# Shaping a minibinder against an archaeal nucleotidyl transferase domain protein

The target is an archaeal protein containing a polymerase nucleotidyl transferase domain. Its binding site combines a helical surface, where tyrosines and a leucine lie among basic residues, with acidic loops and an adjoining strand.

Target sequence: MDRKKALIKDLSIFKNKINKKYSVDKMIFFGSRAKGKPKKDSDIDMVIVSKYFQGKKFRYRPLGMYTYWNLDYPVDFLCYTPEEFDKLKNQVTIVKEAVKEGIEI

The binder has 68 residues and meets this site through two helices and their neighbouring loops.

Starting sequence: QNFIPISPAKRRIYLRLLPMYGRGLGEDDMTREDIENILPLLQPIEKTGVDYDETVRLINRAKARLAQ

The two are predicted to dock like this:
Amino acid sequence: MDRKKALIKDLSIFKNKINKKYSVDKMIFFGSRAKGKPKKDSDIDMVIVSKYFQGKKFRYRPLGMYTYWNLDYPVDFLCYTPEEFDKLKNQVTIVKEAVKEGIEI
Amino acid sequence: QNFIPISPAKRRIYLRLLPMYGRGLGEDDMTREDIENILPLLQPIEKTGVDYDETVRLINRAKARLAQ
């Protein structure tokens, strides 16, 4: 089985698990693993968009989300509100990179 | 002490989480609900020995905040 295709399937399962609490509008898998060029210890990079994050400090938005993560990969969650996502995807930001080069889950 | 072995990937996740929780607990900008949600994560980390003294310090800080 293609390891990238298996990972994308596992990420879909993860999205479904968190969706009941976070009402995920969008989840984008990006970075070196999404591009097929991972180093051994590369993180899984993810953008997560939800109105749940409204009014929460950016650095604490992933708080608790790691409780749902059972994959044996290091992971980095970048969590935005829909308004922030819409603004940042049009600027020179990591969000624009994720939209351009990532895989929507 | 008989720590539970963990994979390198989980060790990296735990090492990333500890500073994030430490900042939130130290700066008083976590809600009570936030603290109640993170305490069950911190307790398993203690059993692995990852950054043990810091993990124990954070567990004690979280418990102290919840006792107020």

Each round makes a swap in the running best, which is replaced only by a better variant. All structures and changes in binding are computed, with none measured by experiment.

## 1. G24Y

G24, in the binder's first helix, forms a backbone hydrogen bond with target Y60. Swap in G24Y and the design ends up a stronger predicted binder, becoming the running best. The tyrosine lies against target R59, Y60 and L63, and binder D34 now also meets Y60. A ring of this size probably fills space that glycine leaves empty.

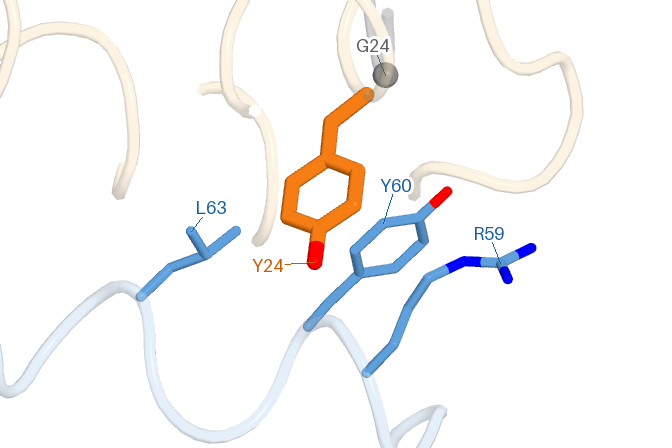
G24Y, with the old binder laid onto the new pose, shows the old residue in gray, the new in orange, and target R59, Y60 and L63 in blue. These views use one predicted model apiece and draw its polar contacts as dashes; the description keeps to bonds found in a majority of the models.

## 2. P44I

P44 sits in the binder's second helix without any lasting target contact. Once P44I is introduced, modelled binding becomes tighter, and the swap is kept. Isoleucine only grazes target T67, while binder Y21 gains a hydrogen bond to the backbone of target L63. Because proline interrupts helical hydrogen bonding, its removal may matter more than the new contact.

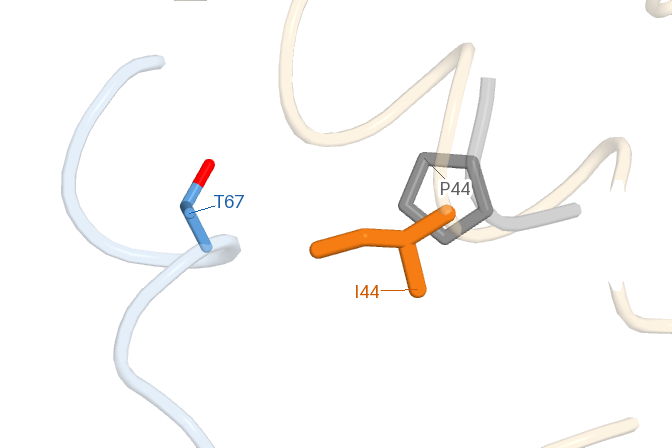
P44I beside target T67.

## 3. Y24D

Binder Y24 rests against target R59, Y60 and L63. Predicted affinity after Y24D stands below that of the running best, so tyrosine stays. Aspartate forms a salt bridge with R59 and a hydrogen bond with Y60, but it does not reach L63, and binder E27 loses its own bridge to R59. Charge pairing apparently cannot replace the surface covered by the ring.

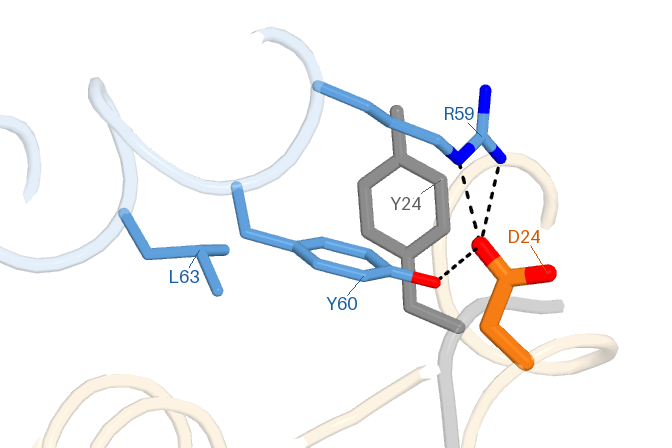
Y24D with target R59, Y60 and L63.

## 4. I44Q

Binder I44 makes only glancing contact with target T67. Swap in I44Q and the design is expected to bind much like the running best, which retains isoleucine. Glutamine brushes T67 just as lightly. That polar and hydrophobic residues serve alike supports the loss of proline as the source of the earlier gain.

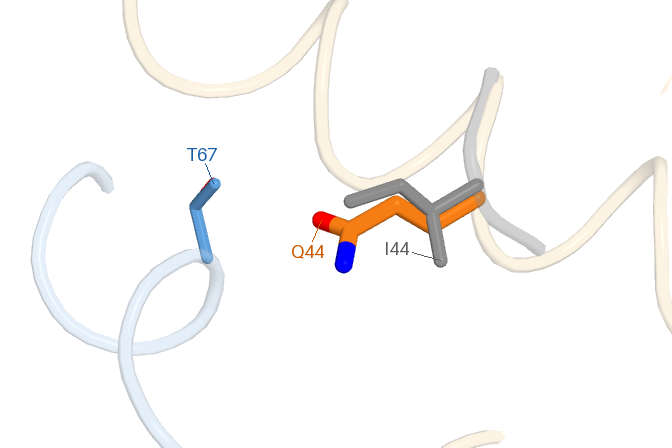
I44Q beside target T67.

## 5. Y24W

This round enlarges the ring of binder Y24, which covers target R59, Y60 and L63. Once Y24W is introduced, computed binding becomes weaker, and the swap is dropped. Tryptophan touches the same residues, but binder K10 and Y21 lose hydrogen bonds to the backbones of target N70 and L63, respectively. The bulkier ring may disturb how the first helix sits.

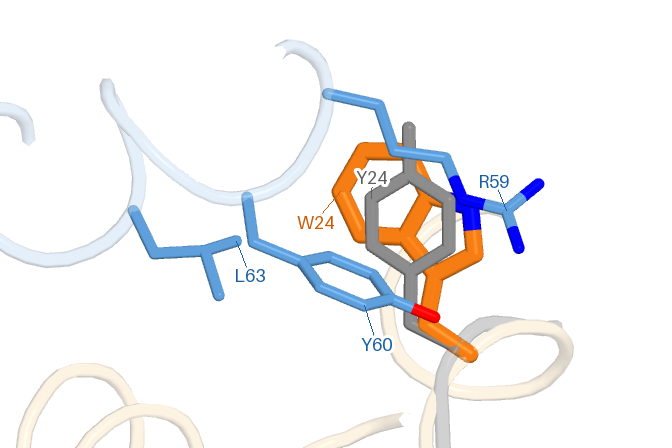
Y24W with target R59, Y60 and L63.

## 6. E27Q

E27, in the loop between the binder's interface helices, forms a salt bridge with target R59 and a hydrogen bond with target Y60. Modelled affinity after E27Q stands level with that of the running best, and glutamate remains. Glutamine only skims both residues. The bridge seems dispensable, perhaps because water competes for such charged groups.

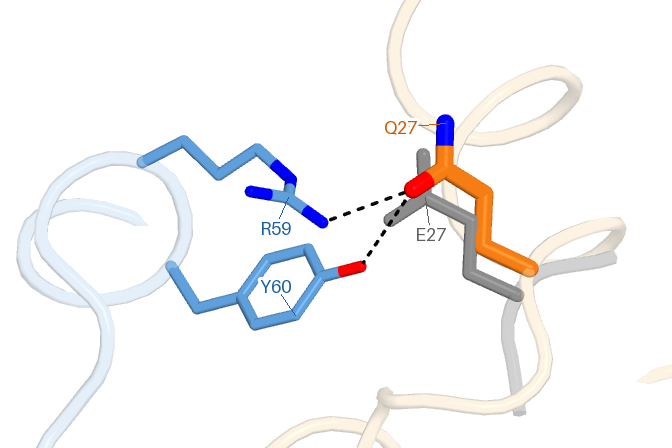
E27Q near target R59 and Y60.

## 7. A9R

A9, early in the binder's first helix, touches target D72. Swap in A9R and predicted binding ends up about the same, so alanine is retained. Arginine also rests on D72, but the new salt bridge to that residue comes from binder K10. Extra positive charge beside this acidic loop appears to offer little.

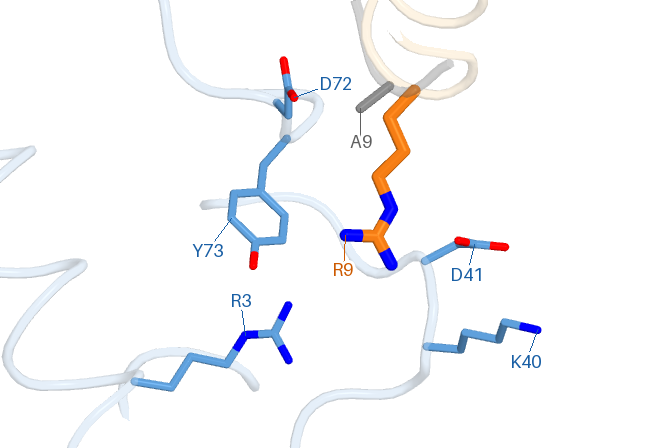
A9R among target R3, K40, D41, D72 and Y73.

## 8. E33L

E33, in the binder's second helix, makes a hydrogen bond with target Y52 and a salt bridge with target K56. Once E33L is introduced, the design becomes a weaker predicted binder and is set aside. Leucine finds no persistent partner on the target. The likely cost is the loss of polar interactions that a hydrocarbon side chain cannot supply.

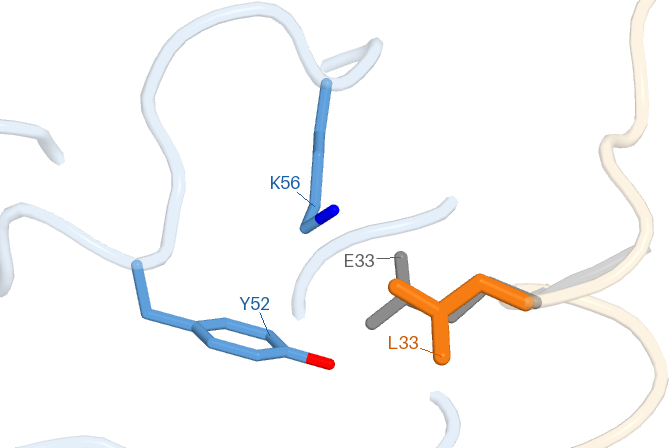
E33L with target Y52 and K56.

## 9. I13N

I13, in the binder's first helix, leans on target Y73 and P74. Computed affinity after I13N stands level with that of the running best, which is unchanged. Asparagine trades those contacts for a hydrogen bond to the Y73 backbone, while binder K10 loses its bond to the backbone of target N70. The gain and losses plausibly cancel.

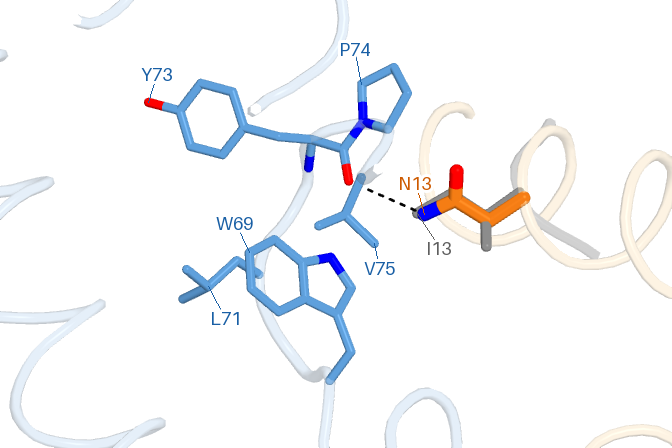
I13N among target W69, L71, Y73, P74 and V75.

## 10. I13Q

Binder I13, still against target Y73 and P74, now gives way to a longer amide. Swap in I13Q and modelled binding ends up stronger, making this the running best. Glutamine keeps contact with P74, meets target Y66 and hydrogen-bonds to the backbone of target V75. Its extra length over asparagine probably lets it reach the strand while preserving close packing.

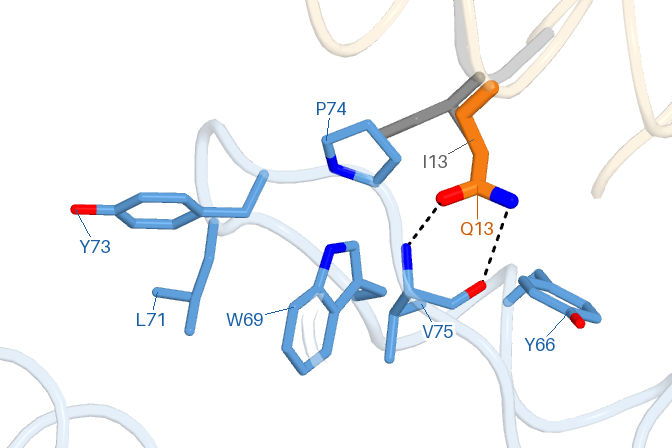
I13Q among target Y66, W69, L71, Y73, P74 and V75.

## 11. E27Y

Binder E27 still pairs with target R59 and hydrogen-bonds to target Y60. Once E27Y is introduced, predicted binding becomes neither tighter nor weaker, and the swap is not kept. Tyrosine lies along R59 without either polar interaction. As with glutamine, the result suggests that this loop position does not need a charge.

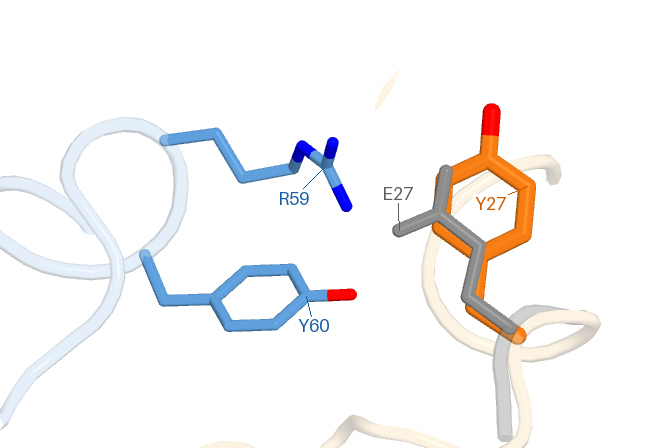
E27Y near target R59 and Y60.

## 12. Y24F

This swap removes the hydroxyl from binder Y24, which contacts target R59, Y60 and L63. Expected affinity after Y24F stands level with that of the running best, so tyrosine remains. Phenylalanine covers the same residues. Taken with the glycine, aspartate and tryptophan variants, this points to the six-membered ring as the useful feature.

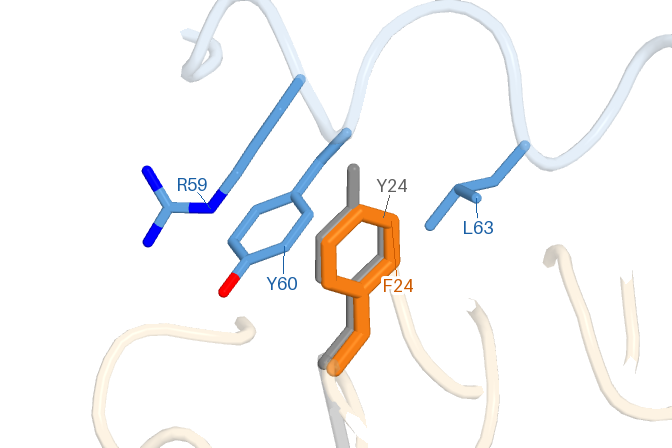
Y24F with target R59, Y60 and L63.

## 13. K10R

K10, in the binder's first helix, lies against target N70. Swap in K10R and the design is predicted to bind like the running best, which keeps lysine. Arginine holds the same contact, and binder S7 settles against target D72. The two long, basic side chains seem interchangeable here.

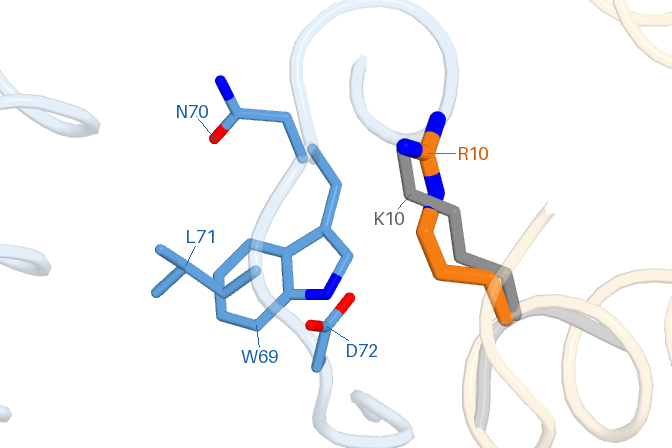
K10R beside target W69, N70, L71 and D72.

## 14. L41M

L41, in the binder's second helix, sits against target Y66 and T67. Once L41M is introduced, computed binding becomes tighter, and methionine is carried forward. It keeps both partners, while binder N37 and I44 settle onto target L63 and T67, respectively, and binder Y21 loses its hydrogen bond to the L63 backbone. The flexible, unbranched side chain may let the second helix fit more closely.

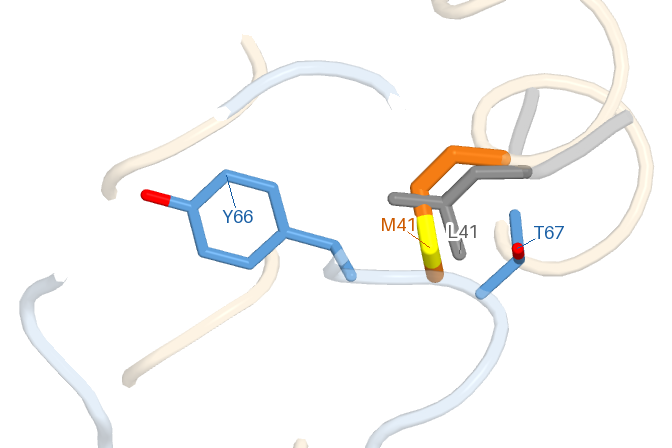
L41M with target Y66 and T67.

## 15. M30A

M30, in the binder's connecting loop, touches target Y60. Predicted affinity after M30A stands level with that of the running best, and methionine stays. Alanine still reaches Y60, although binder Q13 loses contact with target Y66. The outer part of the methionine side chain probably contributes little.

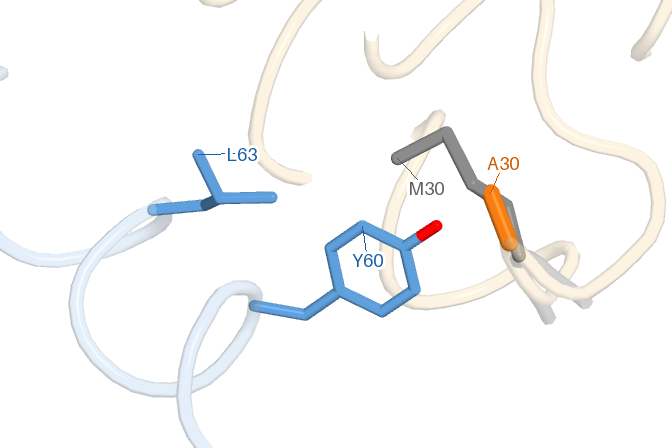
M30A near target Y60 and L63.

## 16. P40A

P40, in the binder's second helix, only brushes target T67. Swap in P40A and the design ends up a stronger modelled binder, so alanine is kept. Its contact with T67 is just as slight, but binder Y24 gains a hydrogen bond to the backbone of target R59, and binder E33 gains a salt bridge with target K21, which loses its hydrogen bond to binder N37. Removing proline probably regularizes the helix and adjusts how the interface fits.

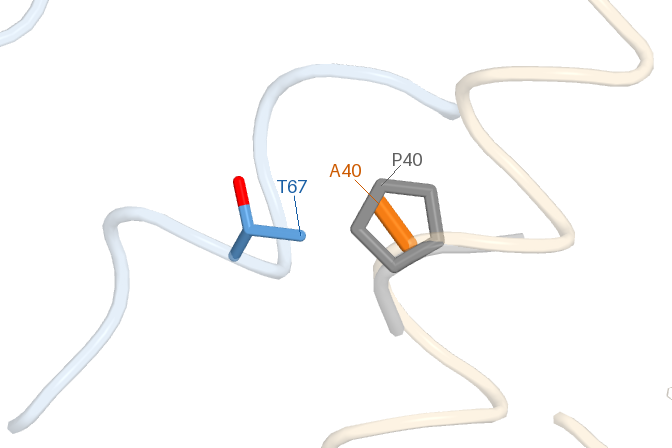
P40A beside target T67.

## The resulting design

The best design overall carries I13Q/G24Y/P40A/L41M/P44I. It is predicted to bind far better than the starting design, and its interface is modelled with confidence.

Final sequence: QNFIPISPAKRRQYLRLLPMYGRYLGEDDMTREDIENILAMLQIIEKTGVDYDETVRLINRAKARLAQ

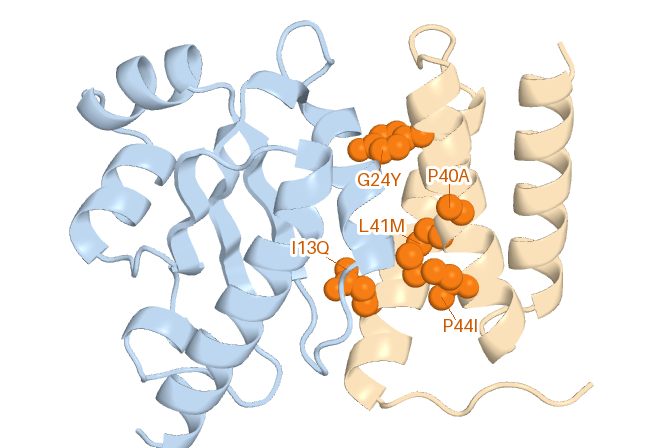
The whole final complex shows the target in pale blue, the binder in pale orange, and side chains that differ from the start as orange spheres.

## What this target wants from a binder

The predictions favor tyrosine or phenylalanine at binder position 24, covering target R59, Y60 and L63. At position 13 they favor glutamine, which combines contact with target P74 and a hydrogen bond to the backbone of target V75. In the second helix, they prefer methionine to leucine at 41, against target Y66 and T67, and glutamate to leucine at 33, facing target K21, Y52 and K56.

Other modelled contacts go untested by these swaps. Binder R12 and R16 pair with target D41 and D43, binder D29 pairs with target R59, and binder L17, Y21 and I38 cover the hydrophobic surface of target Y66 and L63. Binder positions 9, 10, 27 and 30 tolerate the alternatives tried, without predicted gain.

The predictions argue against glycine, aspartate or the bulkier tryptophan at binder position 24, and against giving up the polar contacts at 33. They also disfavor proline at 40 and 44, where a residue that suits the helix appears to matter more than direct contact with the target.